# Substitutions in a minibinder against a Chloroflexota alpha/beta hydrolase fold protein

The target was an alpha/beta hydrolase fold-3 domain-containing protein from Chloroflexota.

Target sequence: MVIVSIDFRLAPDHPYPAQVEDTSYAVRWLKAHASEFNASPDSVGGLGSSSGGHTLMLAAMRPHDPRYTVLSSPDVEGHDGTFAYTIAGWPVLDSFARYQYAQSDGYDRLVKNTENYFLNEDAMQEGSPQGILDRDEEADMPPFLIIQGTADLNIPMSIPRTFAHSYRIAGGDAELEEFPDMPHNFVTEASEATDRALELAKAFVARQLATTAAAV

Starting binder sequence: RKEEREIVDEELDFKFKVYKFEDEDDDDGVILDIRAYKDRKDRKLKKRFLKFAKKLAKELFKEKN

The two are predicted to dock like this:
Amino acid sequence: MVIVSIDFRLAPDHPYPAQVEDTSYAVRWLKAHASEFNASPDSVGGLGSSSGGHTLMLAAMRPHDPRYTVLSSPDVEGHDGTFAYTIAGWPVLDSFARYQYAQSDGYDRLVKNTENYFLNEDAMQEGSPQGILDRDEEADMPPFLIIQGTADLNIPMSIPRTFAHSYRIAGGDAELEEFPDMPHNFVTEASEATDRALELAKAFVARQLATTAAAV
Amino acid sequence: RKEEREIVDEELDFKFKVYKFEDEDDDDGVILDIRAYKDRKDRKLKKRFLKFAKKLAKELFKEKN
């Protein structure tokens, strides 16, 4: 198993979609260099948390969007930015809904961070995984595991629940795993909930790797 | 145990860290660890989330053997 950690460009200096551009390039680079790591280019999965889950799912659902594929080189030519599976912890799946929640509940830092990341509210709606489904856009829908604490004050439970429902209606496979009373970032702390999240993620990846091997 | 490499694309001012876990049957998937960070607190959270990702990869390798 290979883990690749990317250091993508940050807002406000690099607003949306810079992070998705960097992720798309990293996926294509990994596929082009997969043999150097004795890995299959057909088995690239994504693991994102919070805003990284937002970036992941935009890259995964719109792998051919010309806005996201702008970073290129001869080195990555002939490879696409598709994912075989996705896992997200407490992901920002609807940036506009979370922005409205943050405004309503007085989370001023979260409001400001969202405004620094997106040019305007239209960009928040356009640049949201939920928005892709709401507009019935043609999209890739890899198998998707969502790990979510029910006491998360950054990501209200309505966001992952609505997304999982919409993803399934659109024909995707979404596995929403709710962790009672767990806060934002909960797998970063040792706990029984963290151990269970790890076991669910292991089982999910094992299933996806077996499915990919059978399809070839 | 594990192999760590840093990949740098100087033209794009963009870099990756690659963590290879030793295994005899290397047709395994690759996981992109994706998290934004802005400050020292966020960097700590990124490191701790990366620890979860590394444990996931290590445990998958162990189950395969």
């Amino acid at each position: 198993m290979v883990i690749v950690s990317i250091d993508f460009r940050l807002a406000p200096d690099h607003p949306y979609p810079a992070q998705v551009e960097d992720t798309s390039y990293a996926v294509r680079w990994l596929k082009a260099h997969a043999s150097e790591f004795n890995a299959s280019p057909d088995s690239v999965g994504g693991l994102g948390s919070s805003s990284g889950g937002h970036t992941l799912m935009l890259a995964a659902m719109r792998p051919h969007d010309p806005r996201y594929t702008v970073l290129s080189s001869p080195d990555v030519e002939g490879h696409d930015g598709t994912f075989a599976y996705t896992i997200a912890g407490w992901p920002v799946l609807d940036s506009f809904a979370r922005y409205q929640y943050a405004q309503s509940d007085g989370y001023d830092r979260l409001v400001k961070n969202t405004e620094n990341y997106f040019l305007n509210e239209d960009a928040m709606q356009e640049g949201s995984p939920q928005g892709i489904l709401d507009r019935d856009e043609e999209a890739d829908m890899p198998p998707f595991l969502i790990i979510q604490g029910t006491a998360d004050l950054n990501i209200p439970m309505s966001i992952p629940r609505t997304f999982a429902h919409s993803y399934r209606i659109a024909g995707g496979d979404a596995e929403l795993e709710e962790f009672p009373d767990m806060p934002h970032n909960f797998v970063t702390e040792a706990s029984e909930a963290t151990d269970r999240a790890l076991e669910l993620a292991k089982a999910f990846v094992a299933r996806q790797l077996a499915t990919t091997a059978a399809a070839v | 145990r594990k192999e760590e490499r840093e990949i740098v694309d100087e033209e794009l001012d963009f870099k990756f860290k690659v963590y290879k876990f030793e295994d005899e049957d290397d047709d395994d998937g690759v996981i992109l660890d994706i998290r934004a960070y802005k400050d020292r607190k966020d960097r700590k959270l990124k490191k701790r989330f990366l620890k979860f990702a590394k444990k996931l990869a290590k445990e998958l390798f162990k189950e395969k053997n």

Every structure and every change in binding described here was predicted by computation, and none was measured.

1. The first design changed the binder's Lys15 to Tyr, Val30 to Pro and Asp33 to Ala. All three were strand residues, making backbone hydrogen bonds with the target's Asp7, Gly45 and Val4, respectively. Predicted affinity was far lower, and no reliable complex emerged. Proline lacks an amide hydrogen and may have disrupted the strand pairing.

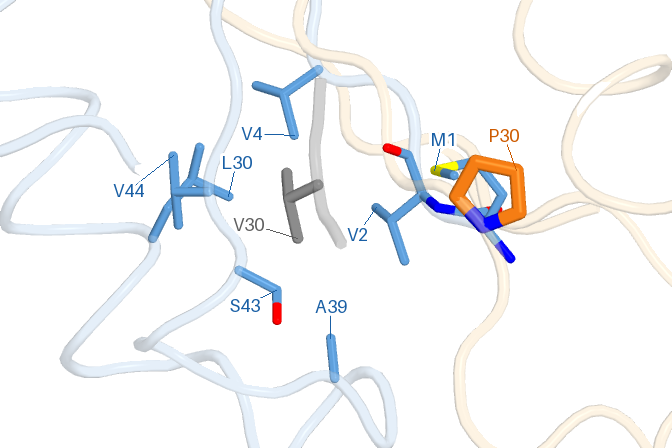
Val30 to Pro, overlaid on the earlier pose near target Leu30 and Val44, with the old side chain gray, the new one orange and target residues blue. The close-ups each come from a single predicted structure, whose polar contacts are dashed; a bond that most other predictions lack is treated as absent in the text.

2. Again from the starting binder, Val30 went to Arg, Ala36 to Met and Lys55 to Phe. On the target, the valine had touched Leu30 and Val44, the alanine Phe8, and the lysine Leu198. The design ranked far lower. Its placement was uncertain, but a long, charged arginine seemed a poor match for the valine's nonpolar surroundings.

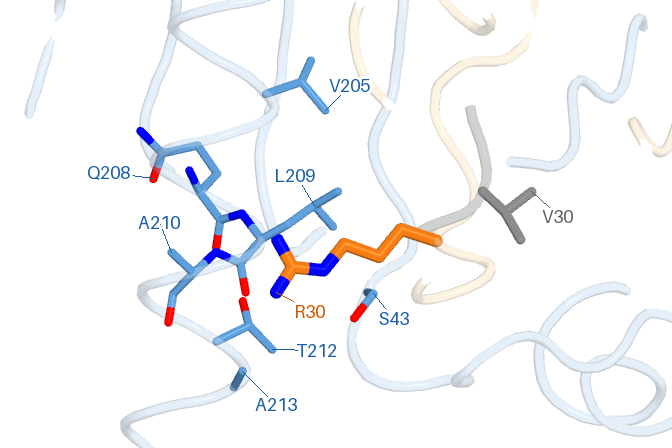
Val30 to Arg, overlaid on the earlier pose near target Ser43, Val205 and Leu209.

3. This design combined Val30 to Ser, Ile34 to Trp and Tyr37 to Met. Ile34, on the same strand as Val30, had nestled among target Ile6, Phe8, Gly52, Thr55 and Leu56, while Tyr37 hydrogen-bonded to target Asp7. The modelled interaction got much weaker, with no dependable pose. Tryptophan may have been too large for that pocket.

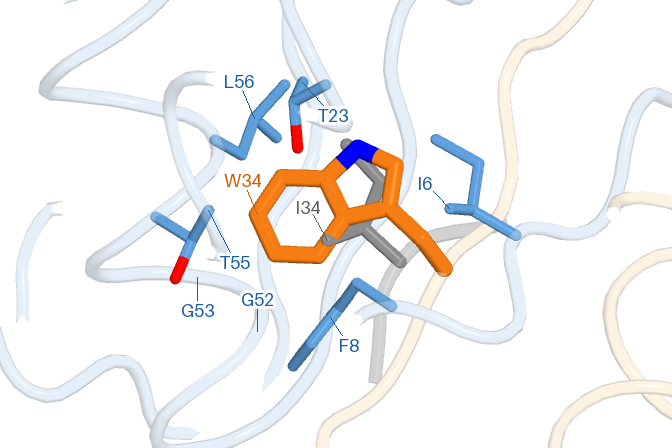
Ile34 to Trp among target Ile6, Phe8, Thr55 and Leu56.

4. Next came Phe14 to Leu, Phe16 to Tyr, Val30 to Pro and Arg48 to Lys. The two rings had covered a target patch including Ile6, Tyr25 and Trp29, and the arginine had formed a salt bridge with target Glu189. Predicted affinity was lower. The new contacts could not be trusted, though the strand proline was again a suspect.

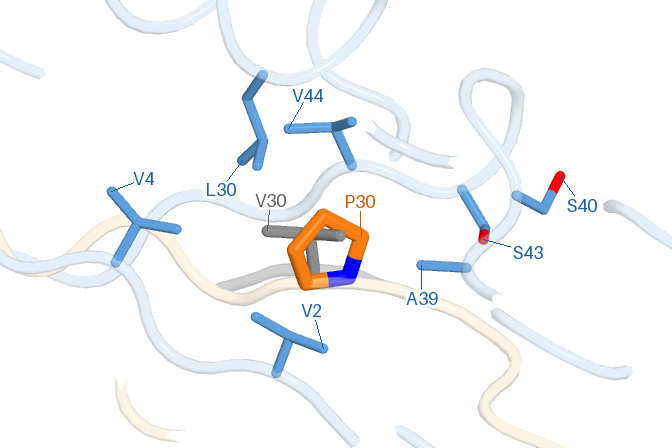
Val30 to Pro beside target Val4, Leu30 and Val44.

5. The binder's Leu32 went to Ile, Ile34 to Glu and Leu56 to Asp. Leu32 had met target Val4, Leu30 and Phe83, Ile34 had filled its pocket, and Leu56, in the second helix, had rested on target Leu198, Ala201 and Lys202. This ranked far lower and gave no credible pose. Placing two carboxylates in largely nonpolar sites was probably costly.

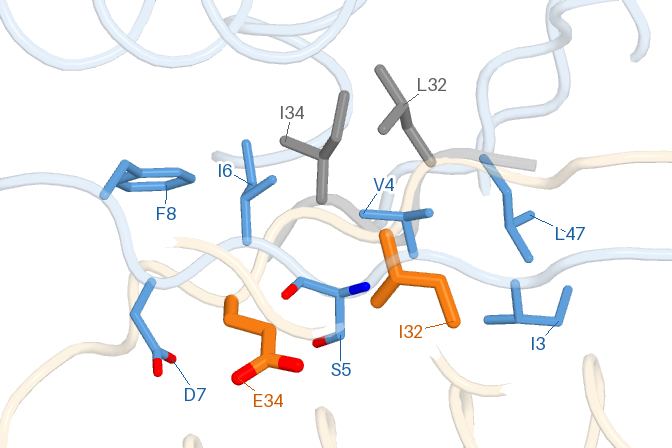
Ile34 to Glu and Leu32 to Ile, overlaid on the earlier pose near target Val4, Ile6 and Phe8.

6. Here Leu12 changed to Val, Val18 to Leu and Ala36 to Arg. Their target partners had been Tyr25 for the leucine, Val4 and Phe37 for the valine, and Phe8 for the alanine. The modelled interaction got weaker. Without a reliable structure the cause stayed open, although arginine demands much more room than alanine.

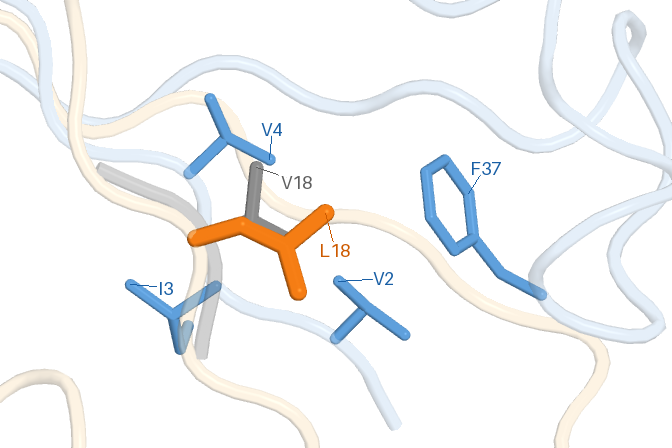
Val18 to Leu near target Val4 and Phe37.

7. The substitutions were Asp28 to Glu, Arg48 to His and Leu56 to Phe. Asp28 had only grazed the target loop around Ser40, while the other two had engaged target Glu189 and the helix bearing Ala201. Predicted affinity was much lower, and the starting binder remained the best design so far. The pose was unresolved; a lost salt bridge and crowding between helices were both plausible.

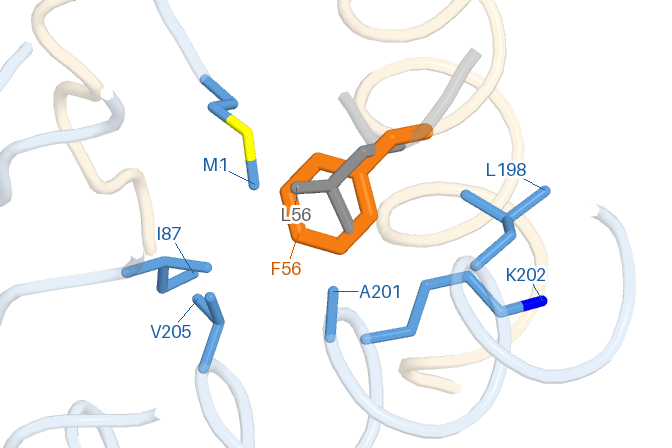
Leu56 to Phe facing target Leu198, Ala201, Lys202 and Val205.

8. This design changed Glu10 to Pro, Lys20 to Ser and Arg35 to Pro. Glu10 had lacked a steady partner, Lys20 had hydrogen-bonded to the backbone of target Phe37, and Arg35 to target Ser49. It ranked higher, and all three substitutions were carried forward. Pro35 lay against target Phe8, Ser20 brushed target Met1 and Val2, and Pro10 stayed free. Binder Ile31 and Leu32 gained contacts with target Tyr85 and Ala26, although binder Lys46 lost its salt bridge to target Asp7. Both prolines sat in loops, where their rigidity may have helped.

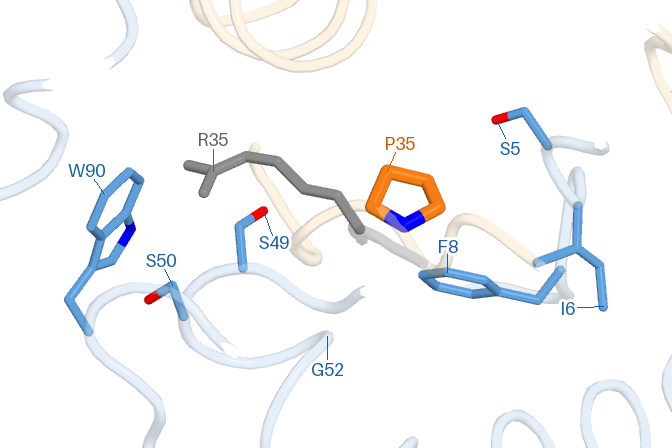
Arg35 to Pro near target Phe8 and Ser49.

9. On that new background, Phe16 went to Ile, Tyr19 to Glu, Phe49 to Tyr and Lys55 to Trp. Their target contacts had included Trp29, Ile3, the Leu47 to Ser49 strand and Leu198, respectively. The modelled interaction got far weaker. No convincing pose remained to explain it, but removing two rings from the binder's second strand may have cost nonpolar packing.

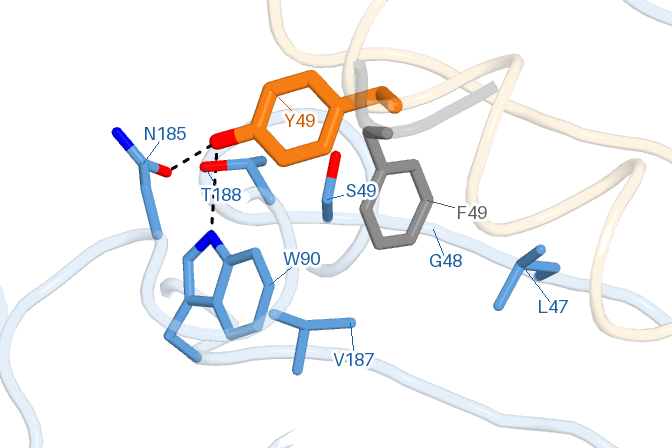
Phe49 to Tyr among target Leu47, Ser49, Trp90 and Val187.

10. Next were Phe16 to Tyr, Asp28 to Arg, Tyr37 to Gln and Arg40 to Gln. Phe16 had touched target Val4 and Trp29, and Asp28 had skimmed the loop at target Asn38. In the binder's first helix, Tyr37 had met target Leu10 and Ala11, while Arg40 had no lasting contact. Predicted affinity was higher, making this the best design so far. On the target, the new tyrosine added Ile6 and Ala26, and the arginine reached Asn38. Gln37 added target Tyr117, and Gln40 lay against target Phe8 and Leu10 while hydrogen-bonding to the backbone of target Ile6. Binder Lys46 also regained its salt bridge. Broader coverage probably helped, though no single substitution could take the credit.

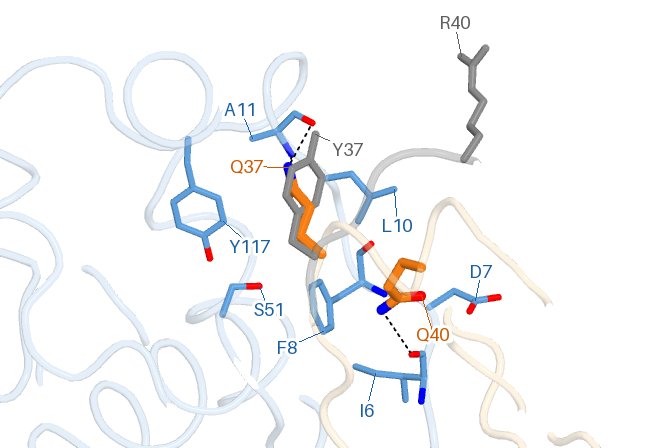
Tyr37 to Gln and Arg40 to Gln near target Phe8, Leu10, Ala11 and Tyr117.

11. The binder's Lys17 then went to Arg, Asp33 to Ala and Gln40 to Met. Lys17 had paired with the backbone of target Ser5, Asp33 had leaned on that same serine, and Gln40 had bonded to target Ile6. The modelled interaction got stronger, and all three were kept. Arg17 and Ala33 preserved their backbone bonds, while Met40 spread across target Asp7, Phe8 and Leu10. Methionine plausibly suited that largely nonpolar patch, and alanine may have avoided burying a charge. Its presence here suggested that Asp33 to Ala had not been the main trouble in design 1.

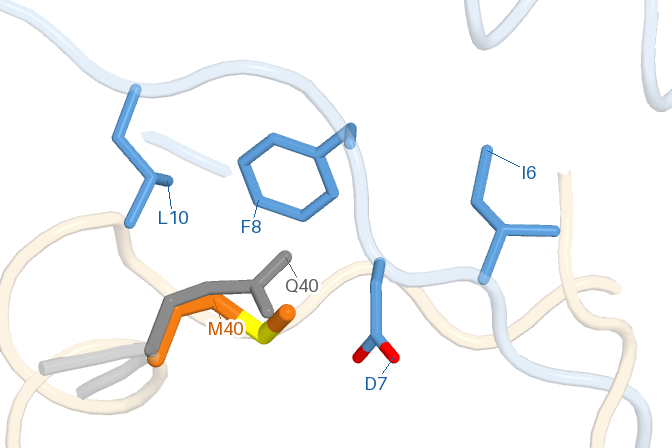
Gln40 to Met beside target Asp7, Phe8 and Leu10.

12. This design changed Leu12 to Glu, Phe14 to His, Tyr16 to Met and Phe52 to Tyr. The first three had lined the target helix carrying Asp22, Tyr25 and Trp29, and Phe52 had touched target Val187, Ala197 and Leu198. It ranked far lower. Glu12 made no steady contact, His14 moved to target Arg9, Met16 slid to target Asp22 and Tyr25, and Tyr52 retained only target Val187. Added polarity apparently loosened two hydrophobic patches at once.

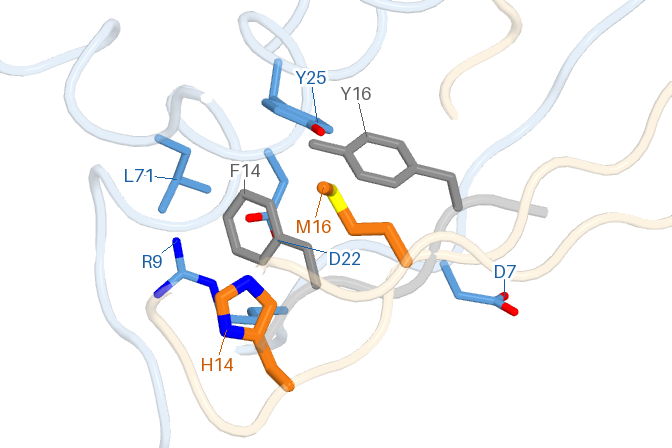
Tyr16 to Met and Phe14 to His near target Arg9, Asp22 and Tyr25, with the old binder overlaid on the new pose.

13. Starting again from design 11, Ile31 went to Leu, Met40 to Gln and Leu60 to Tyr. Ile31 had sat among target residues including Ile3, Leu47 and Tyr85, Met40 by target Phe8, and Leu60 against target Met1, Lys202 and Val205. Predicted affinity was lower. Leu31 kept the old contacts and Gln40 made hydrogen bonds, but Tyr60 merely grazed target Lys202. Lost packing at the helix end likely contributed.

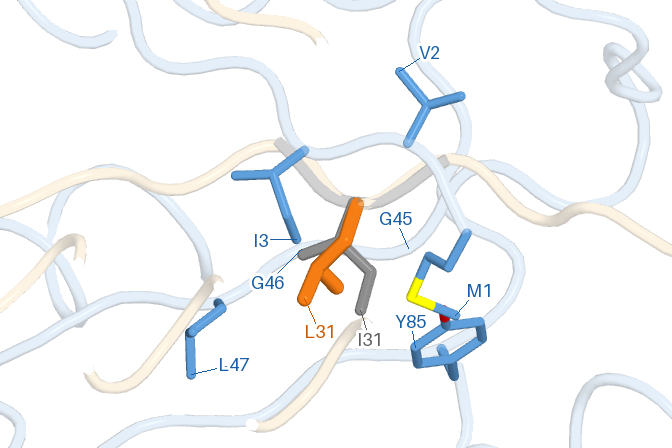
Ile31 to Leu among target Ile3, Leu47 and Tyr85.

14. Here Lys15 changed to Tyr, Val30 to Pro and Met40 to Gln. Lys15 had lightly brushed target Ser5 through Asp7, Val30 had paired with target Gly45, and Met40 had covered target Phe8 and Leu10. The modelled interaction got weaker, and the binder shifted. Tyr15 gained a backbone bond to target Asp7, but Pro30 traded target Gly45 for Val2, and Gln40 lost steady contact. Proline had probably disturbed the alignment of the strands.

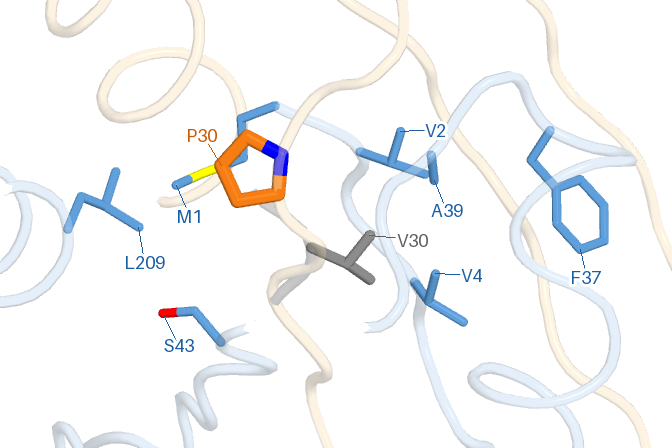
Val30 to Pro near target Met1, Val2 and Leu209.

15. Another design joined Ile31 to Leu and Met40 to Gln with Lys46 to Arg. The first two had touched the target around Ile3 and Phe8, and the lysine had formed a salt bridge with target Asp7. It ranked lower. Arg46 kept the bridge, Leu31 lost target Met1 but added Gly45, and Gln40 bonded to the backbone of target Ile6. These contacts explained little, although the result fitted a preference for methionine at binder position 40.

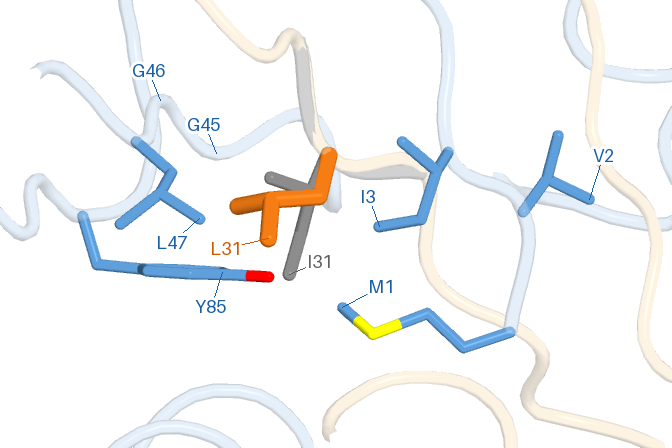
Ile31 to Leu beside target Met1, Ile3, Gly45 and Leu47.

16. The substitutions were Asp9 to Gln, Ala33 to Asn, Leu56 to Ile and Glu59 to Asp. Asp9 had hydrogen-bonded to target Tyr25 and Ala33 to target Val4. Leu56 had touched target Ala201, Lys202 and Val205, sharing that lysine with binder Glu59. Predicted affinity came out lower. Asn33 added hydrogen bonds to target Ser5 and Ile6, but Gln9 lost the bond to the tyrosine and Ile56 no longer reached target Val205. The extra polar bonds seemingly could not offset those losses.

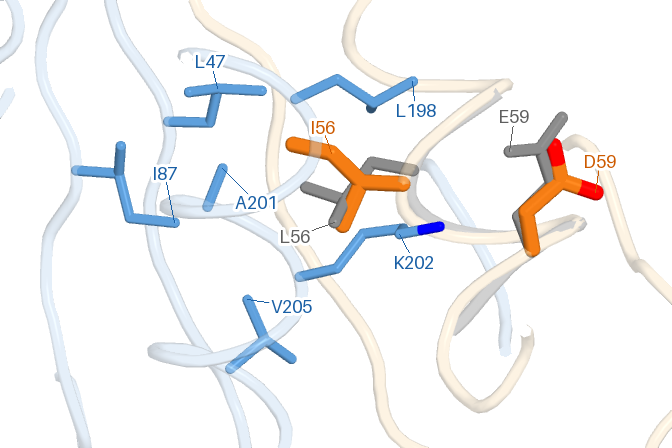
Leu56 to Ile and Glu59 to Asp facing target Ala201, Lys202 and Val205.

17. The binder's Tyr16 went to Val, Leu32 to Ile and Asp39 to Lys. On the target, the tyrosine had covered Val4, Ile6, Ala26 and Trp29, the leucine had met Val4, Ala26 and Leu30, and the aspartate had just reached Ser49. The design ranked lower. Val16 made only glancing contacts, Ile32 repacked against target Ile6, Leu30 and Phe83, and Lys39 approached target Arg109. Both the missing ring and repulsion between positive charges could have mattered.

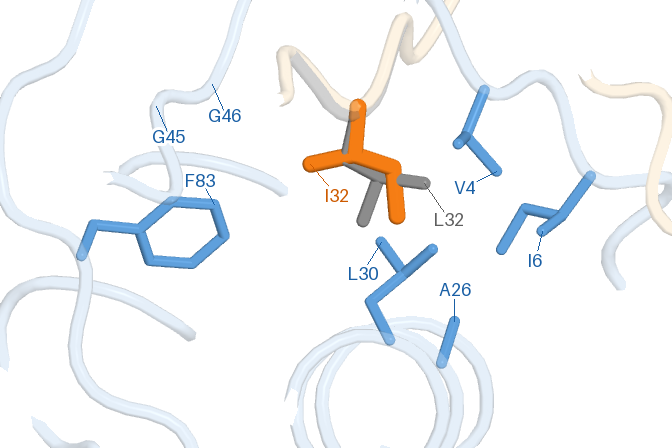
Leu32 to Ile among target Ile6, Leu30 and Phe83.

18. This design changed Phe14 to Leu, Lys15 to Pro, Gly29 to Pro and Ala57 to Leu. Phe14 had rested on target Asp22 and Tyr25, Lys15 had hardly engaged, Gly29 had paired with the backbone of target Val2, and Ala57 had touched target Met1 and Ile3. The modelled interaction got far weaker. In a shifted pose, Leu14 lost target Tyr25, Pro15 met target Asp7, and Pro29 lost the backbone bond, while Leu57 kept the alanine's partners. Prolines in or beside the pairing strands likely distorted them.

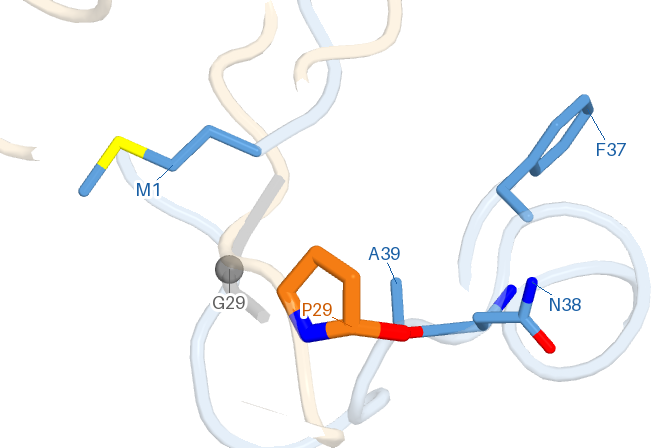
Gly29 to Pro near target Met1, Phe37 and Asn38, with the old binder overlaid on the new pose.

The best design overall was design 11, which ranked far higher than the start and had a confidently predicted interface. It carried Glu10 to Pro, Phe16 to Tyr, Lys17 to Arg, Lys20 to Ser, Asp28 to Arg, Asp33 to Ala, Arg35 to Pro, Tyr37 to Gln and Arg40 to Met.

Final binder sequence: RKEEREIVDPELDFKYRVYSFEDEDDDRGVILAIPAQKDMKDRKLKKRFLKFAKKLAKELFKEKN

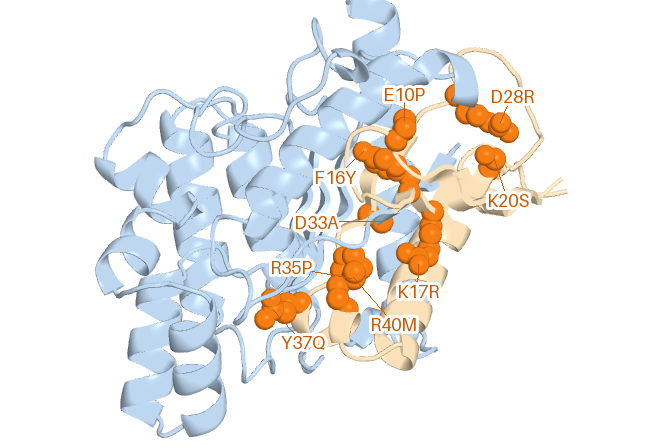
The whole final complex, with the target pale blue, the binder pale orange and side chains that differ from the start as orange spheres.

The predictions favored a binder that paired with the target's strands. Binder residues 29 to 36 made backbone bonds with target Val2, Val4, Gly45, Leu47 and Ser49, and binder Arg17 and Tyr19 paired with target Ser5 and Ile3. The favored side chains along the binder's third strand were aliphatic: Val30, Ile31, Leu32, a small Ala33, and Ile34 in the pocket by target Phe8.

Around that core, the predictions favored aromatic rings at binder positions 14 and 16, facing target Tyr25 and Trp29, and glutamine at 37 with methionine at 40, over target Leu10. The binder's second helix did best with nonpolar Phe49, Phe52, Leu56 and Leu60, alongside Lys46 and Arg48 for salt bridges to target Asp7 and Glu189.

Proline was accommodated at binder loop positions 10 and 35, but designs placing it at 15, 29 or 30 ranked lower. So did designs that put charge or extra bulk into the nonpolar sites, or removed the ring at 14 or 16. Because substitutions always came in groups, each of these preferences remained an inference.